# Substitutions in a nanobody directed at Mini-ribonuclease 3

The target is Mini-ribonuclease 3 from Fusobacteriaceae: MVSINLKETNGLVLAYLGDSVWETYVREYFVLKGFNLRNLNNNVVKHVNAKAQSEILKKILPEVDEKYLQIINKAKNGNIKSFPQTCTVMEYREATGFEAYIAALYIDGEIEKIKGIIKNNIG

Starting nanobody, numbered sequentially along its chain: EVQLVESGGGLVQPGGSLRLSCAASGFPFSDFSLGWFRQAPGQEREFVALILRPVGLTDYEDSAKGRFTISRDNAKNTVYLQMNSLKPEDTGVYFCAAARVEISSGALTLYWGQGTQVTVSS

Folding the sequences together gives this model.
Amino acid sequence: MVSINLKETNGLVLAYLGDSVWETYVREYFVLKGFNLRNLNNNVVKHVNAKAQSEILKKILPEVDEKYLQIINKAKNGNIKSFPQTCTVMEYREATGFEAYIAALYIDGEIEKIKGIIKNNIG
Amino acid sequence: EVQLVESGGGLVQPGGSLRLSCAASGFPFSDFSLGWFRQAPGQEREFVALILRPVGLTDYEDSAKGRFTISRDNAKNTVYLQMNSLKPEDTGVYFCAAARVEISSGALTLYWGQGTQVTVSS
């Protein structure tokens, strides 16, 4: 397995991974809550969109260790070329920071922290 | 062949306890998140408890909180539901489920057990 160096990895690349990691756990959570396909998609989308991720990031920031805060800030300040019409630039940047944080936790094997975020913010 | 086999159901008086087991085979158990569901006659299958992979984080439907405990033993490929302070409304067929979403593709794999009957009656 190739080891990823968090300090040398572009923040937008980390966010790309974190988008997938976050959605994976959110999907598994809602599948096991027994939602049918239509309700599953609706509930997942509520928690993986940029507005939702921005709100979660604001709530968890006080608890984030300095190592990860630097990763979040690097990702928030990345060069963006476009973003969804459904959010502000600031919400998009915050969502990108959140996703980079999720990726960093995943890479470091801090899965319990990811699950804690789910428990406190999903459902 | 994939199998999920529930056991431990039965008839119990209100206030009693049961421990359900679900033994898994044919898939990489520790890579799956697990849940328990209950189906009463004439009702749809309802969420009872879940435990996310590979360990640790659990959630419960409201009436189960404080009474039921989901746990998993990855070495034995088994998920458990400890049910205490049972009530008549807990009566139903209890099913275990195993779910995994692939990070790279988003593909869902979902397996169901056959169910075990739990009856809470005087």

All structures and binding effects described here are computed predictions rather than measurements.

## Polar positions in CDR1 and CDR2

Step 1, S33R in CDR1, is predicted to be severely damaging. Binder S33 hydrogen-bonds to target E28, whereas the variant cannot be placed reliably on the target. Although arginine complements glutamate in charge, it probably needs more room than this site offers.

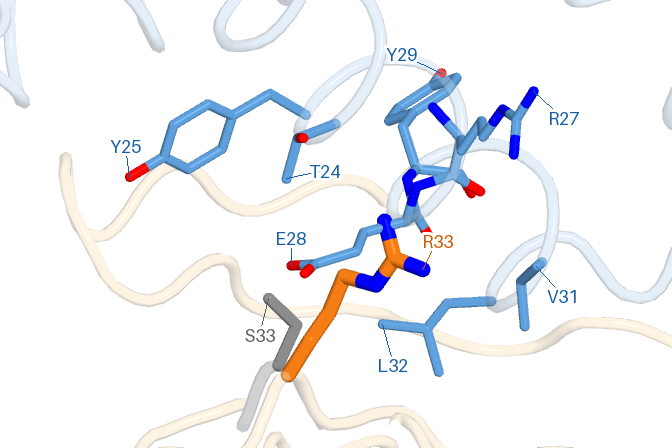
S33R laid onto the incumbent's pose near target E28 and L32, with the old side chain in gray, the new one in orange and target residues in blue. These views use one predicted model apiece and draw its polar contacts as dashes; the text follows the consensus of the predictions, so the two can differ.

Step 2 introduces D59L in CDR2, and the modelled interface deteriorates sharply. Binder D59 lies against target Y29, hydrogen-bonds to it and forms a salt bridge with target K33. Leucine can make neither polar interaction, which may explain why no dependable complex emerges.

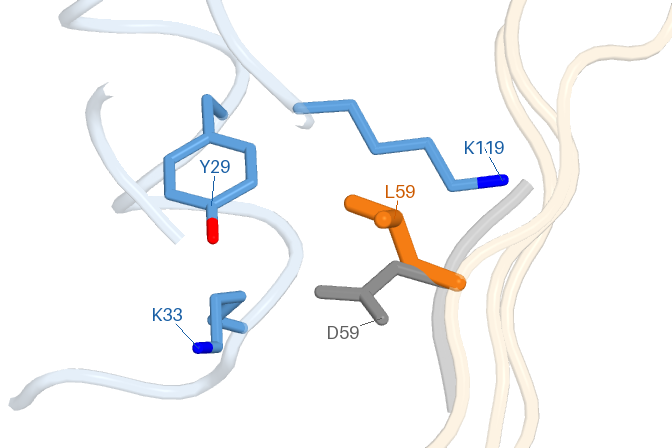
D59L with target Y29, K33 and K119.

## CDR3 and the flanking loops

Step 3 pairs L34V in CDR1 with L110W in CDR3 and is computed to be highly unfavorable. Binder L34 only grazes target L32, while L110 rests on target V31. The variant's binding mode is uncertain. Crowding by tryptophan is plausible, but the two effects are not separated.

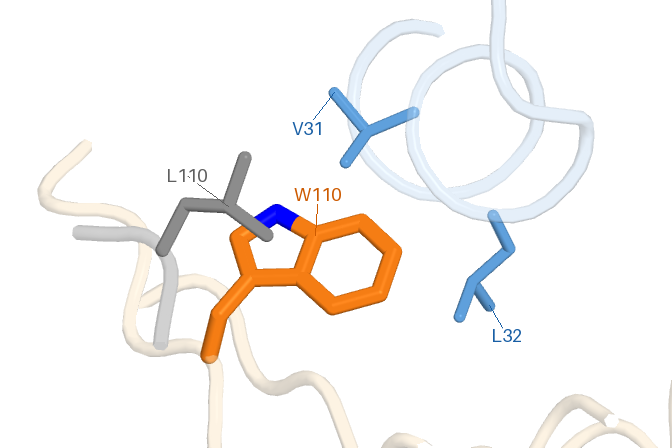
L110W beside target V31 and L32.

Step 4 combines S33R with the CDR3 substitutions R100L and I103L and is far inferior by the score. In the incumbent, still the starting design, R100 has marginal contact with target E28, and I103 meets target T24 and Y106. No reliable complex is obtained. S33R alone is already damaging, so little can be inferred about its companions.

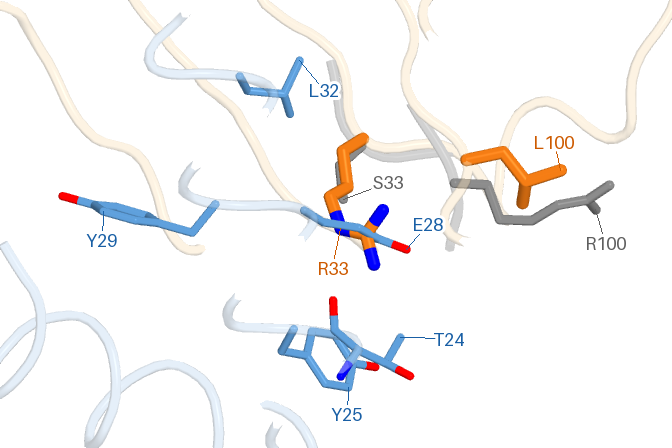
S33R and R100L laid onto the incumbent's pose, with target T24, E28 and L32.

Step 5, with L52H and T58Q in CDR2 and I103R in CDR3, is predicted to be very damaging. Binder L52 lies against target K115, T58 brushes target K119, and I103 contacts target T24 and Y106. The variant has no well-defined placement, perhaps because two hydrophobic contact residues become polar or charged at once.

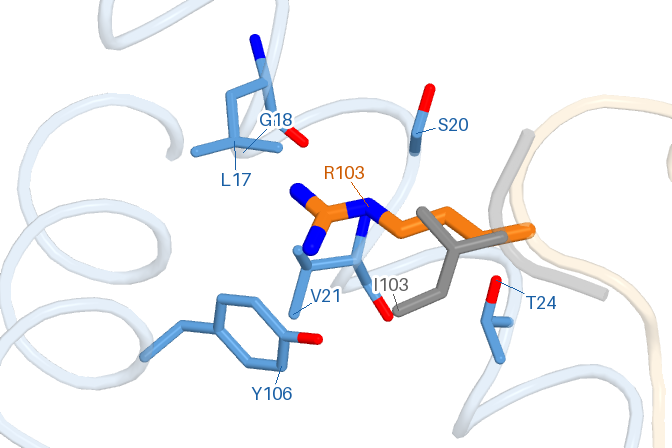
I103R superimposed on the incumbent's pose, with target S20, V21, T24 and Y106.

Step 6, A97F at the base of CDR3, is computed to be unfavorable. The alanine only just reaches target L32, and phenylalanine leaves the complex uncertain. The ring may be too large for the foot of the loop.

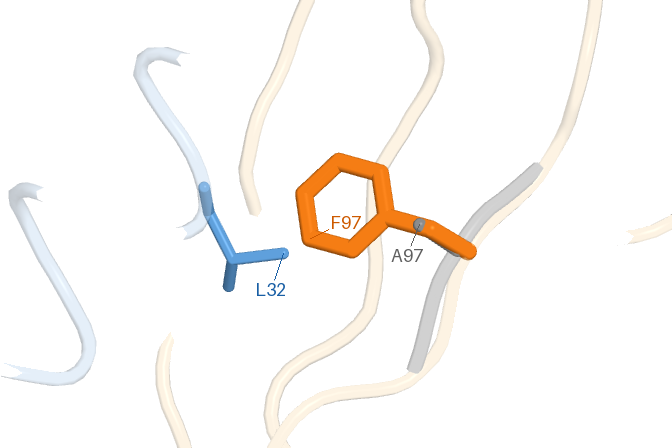
A97F laid onto the incumbent's pose, with target L32.

Step 7, R100K, is predicted to be tolerated, with essentially no change. Either basic side chain only skims target E28. Binder V55 and G106 lose backbone hydrogen bonds to target K115 and R27, respectively, and D59 loses its packing against target Y29, suggesting that these contacts contribute little. The starting design remains the incumbent.

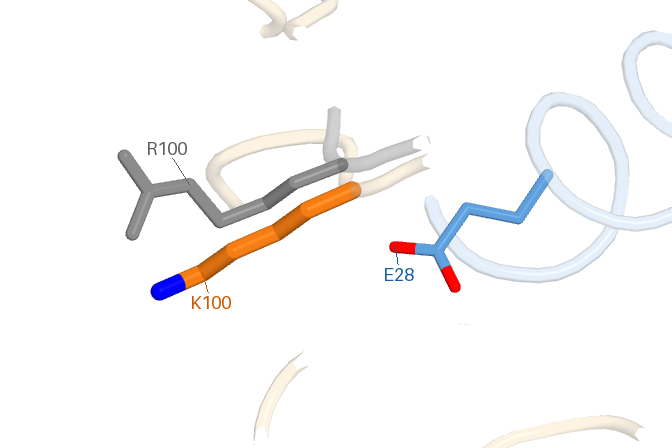
R100K with target E28.

## The tips of CDR2 and CDR3

Step 8 introduces V55I in CDR2 and S104G in CDR3, and the modelled interface improves. V55 makes a backbone hydrogen bond to target K115, whereas I55 nestles against target Y25, I111 and K115. G104 lightly touches target S20, where serine has no steady contact. Nearby, binder L52 shifts from target K115 to E28 and Y29, binder P54 gains target Y25, and R53 loses its backbone hydrogen bond to target K115. Better hydrophobic packing by isoleucine is a likely contributor, although neither substitution is isolated. Both are carried forward.

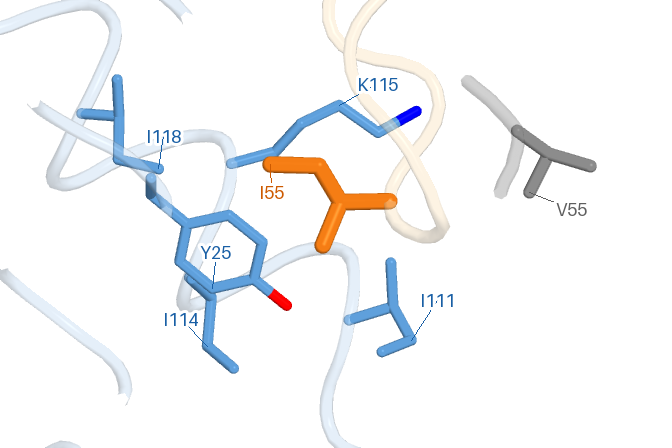
V55I with target Y25, I111, I114 and K115, the earlier binder laid onto the new pose.

Step 9 combines G35V in CDR1 with R100K and G106H in CDR3 and is far inferior to the new incumbent by the score. G35 and R100 have marginal contacts with target L32 and E28, respectively, and G106 makes a backbone hydrogen bond to target R27. The variant cannot be positioned with confidence. Since R100K alone is tolerated in step 7, one or both glycines may be needed for their small size or backbone freedom.

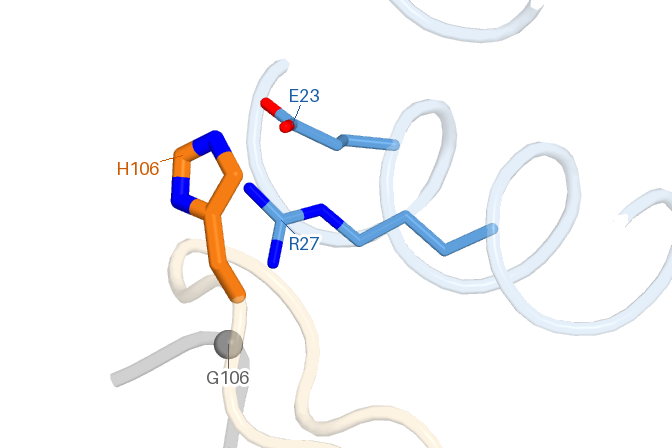
G106H superimposed on the incumbent's pose, with target E23 and R27.

Step 10, P54L in CDR2, is computed to be favorable and becomes the incumbent. Proline rests on target Y25, whereas leucine reaches target I111. Binder R53 gains a backbone hydrogen bond to target Y25 while losing its packing against target E28. Leucine suits an aliphatic partner, and removing the proline ring may also let the loop adjust.

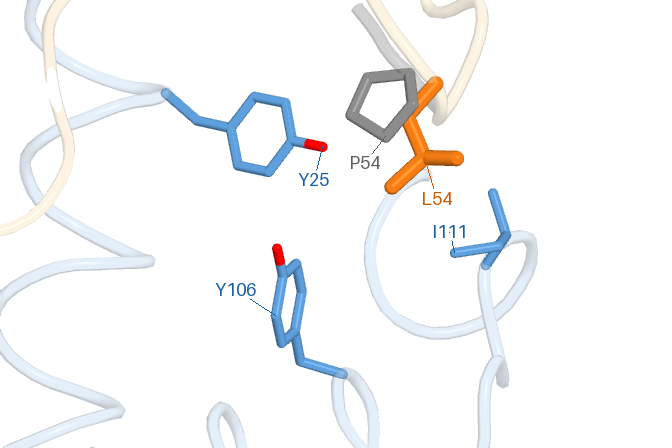
P54L with target Y25, Y106 and I111.

Step 11, with D31G in CDR1 and E102D and I103L in CDR3, is predicted to be advantageous. Position 31 has no persistent target contact in either form, and position 102 stays at the fringe of target T24. Position 103 moves from target T24 to S20 and V21, and binder R53 regains its packing against target E28. The differently branched leucine may fit this patch better, but the gain belongs to the set, and all three are kept.

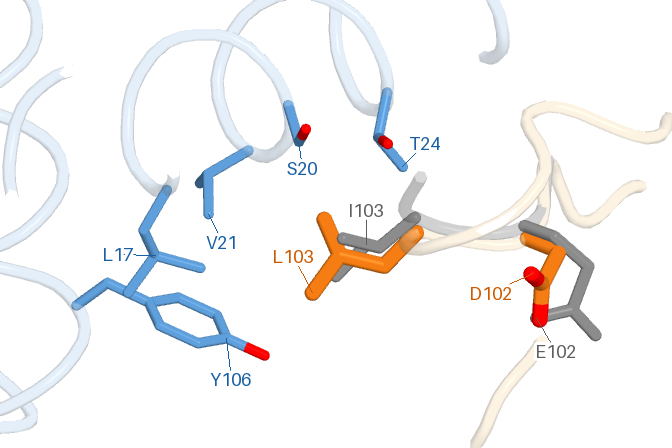
I103L and E102D near target S20, V21, T24 and Y106.

## The surface around target Y25, E28 and L32

Step 12 makes R53L and L54K in CDR2, and the modelled interface deteriorates greatly. R53 lies against target E28, forms a salt bridge with it and makes a backbone hydrogen bond to target Y25. L53 keeps no steady contact, and K54 scarcely reaches target I111, the partner of L54. The pair appears to put ill-suited chemistry at both an acidic and a hydrophobic site.

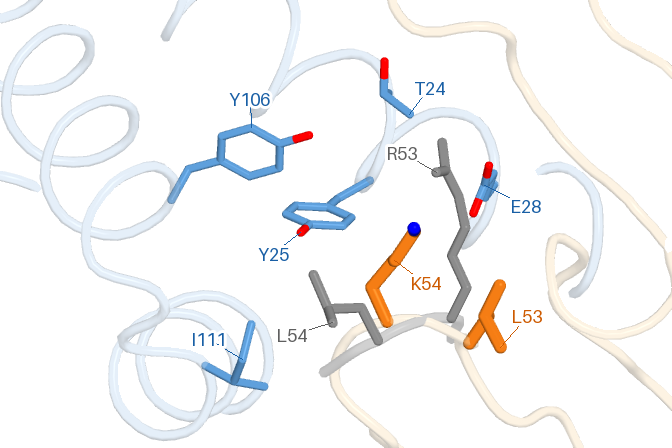
R53L and L54K with target Y25, E28 and I111.

Step 13, L34Y in CDR1 with V101P in CDR3, is computed to be strongly unfavorable. Position 34 remains peripheral to target L32. V101 sits against target T24, R27 and E28 and makes a backbone hydrogen bond to E28, but proline retains only a glancing contact with E28. Binder S33, L54 and L103 also lose packing, which new contacts from R53 and L57 do not offset. Proline, with its constrained backbone and no amide hydrogen, is the likelier cause.

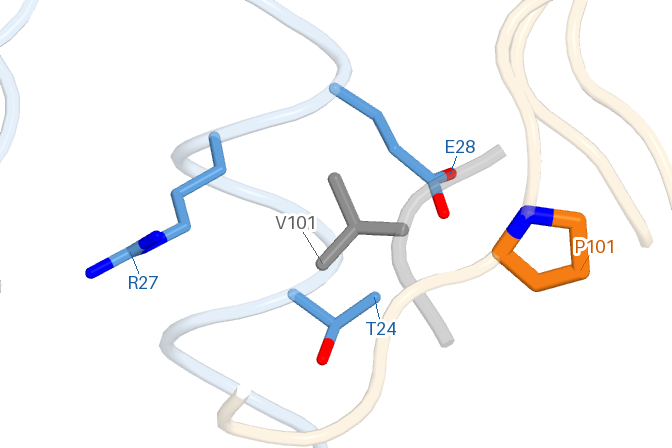
V101P beside target T24, R27 and E28.

Step 14 combines L52F and I55V in CDR2 with L108P in CDR3 and is predicted to be severely damaging. L52 contacts target Y25, E28 and Y29; I55 contacts target Y25, I111, I114 and K115; and L108 covers target V31. No trustworthy arrangement is found for the variant. Extra bulk at 52, a shorter side chain at 55 and a constrained backbone at 108 could each contribute.

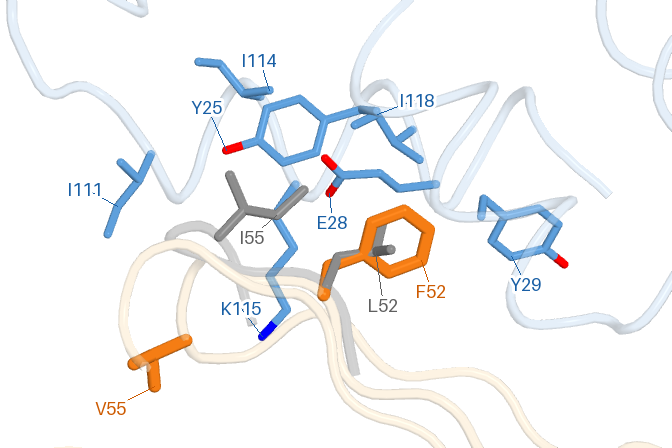
I55V and L52F laid onto the incumbent's pose, with target Y25, E28, Y29, I111 and K115.

Step 15, with L34D in CDR1 and R53K and G56E in CDR2, is about level with the incumbent by the score. K53 reproduces the arginine's contacts with target Y25 and E28, including the salt bridge. Positions 34 and 56 remain marginal to target L32 and K115, respectively, which may explain why acidic residues are accommodated. The incumbent is retained.

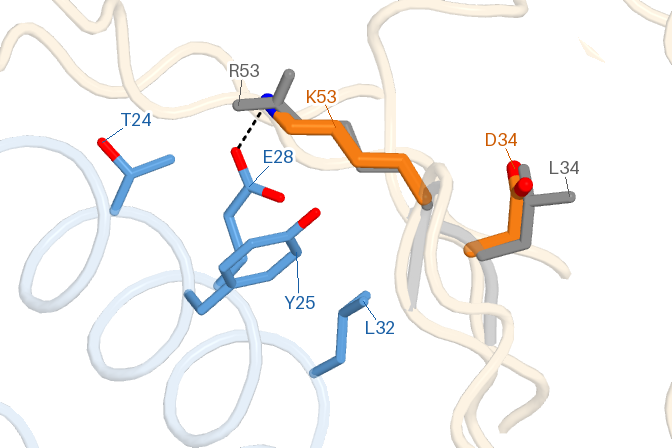
R53K and L34D with target Y25, E28 and L32.

Step 16 pairs R53K in CDR2 with A99G in CDR3 and is computed to be highly unfavorable. In the incumbent, R53 engages target Y25 and E28, and A99 sits against target L32. The variant lacks a reliable placement. Because K53 keeps the arginine's contacts in step 15, the more probable cause is A99G, which removes a methyl group and loosens the backbone.

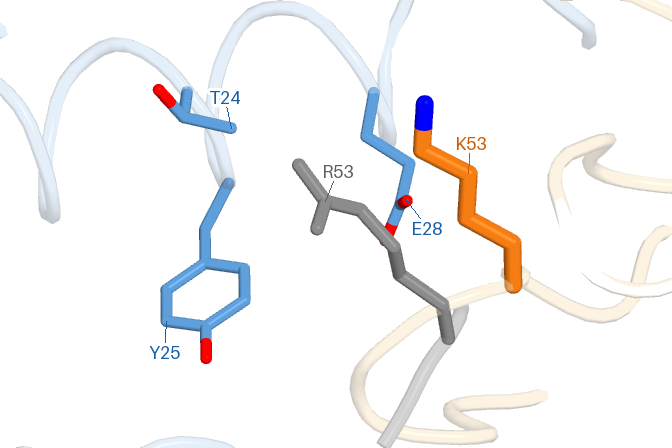
R53K near target T24, Y25 and E28.

## What the target wants from a binder

The best design carries D31G, P54L, V55I, E102D, I103L and S104G. It is far superior to the start by the score, and its interface is predicted with confidence.

Final sequence: EVQLVESGGGLVQPGGSLRLSCAASGFPFSGFSLGWFRQAPGQEREFVALILRLIGLTDYEDSAKGRFTISRDNAKNTVYLQMNSLKPEDTGVYFCAAARVDLGSGALTLYWGQGTQVTVSS

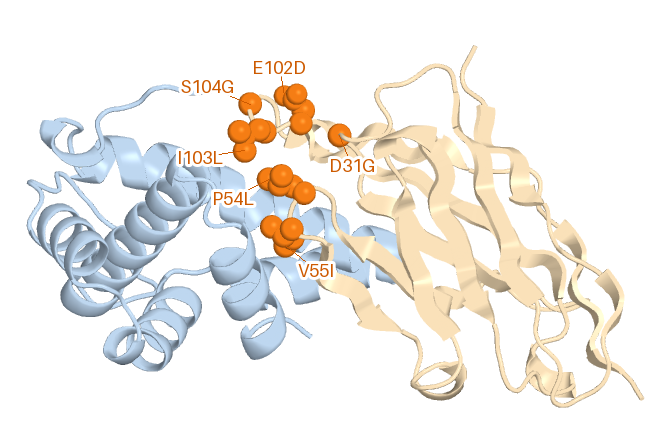
The final complex, with the target in pale blue, the binder in pale orange and side chains that differ from the start as orange spheres.

The predictions favor broad hydrophobic coverage around a few polar anchors. Binder framework residues F37 and F47, with L50 and A99, cover the region around target L32 and K33, while L108 and L110 cover target V31. Aliphatic side chains at binder positions 52, 54, 55 and 57 suit the surface spanning target Y25, Y29 and the helix from I111 to K119. Binder V101 and L103 extend the coverage along the target helix from E28 to S20.

Among the polar contacts, the models favor a small hydrogen-bonding residue at binder position 33 and a positive charge at 53, both facing target E28, and aspartate at 59 for target Y29 and K33. Single substitutions argue against arginine at 33, leucine at 59 and phenylalanine at 97. Less directly, combined substitutions argue against proline at 101 or 108, glycine at 99, positive charge at 54 or 103, and larger side chains at 35, 52, 106 or 110.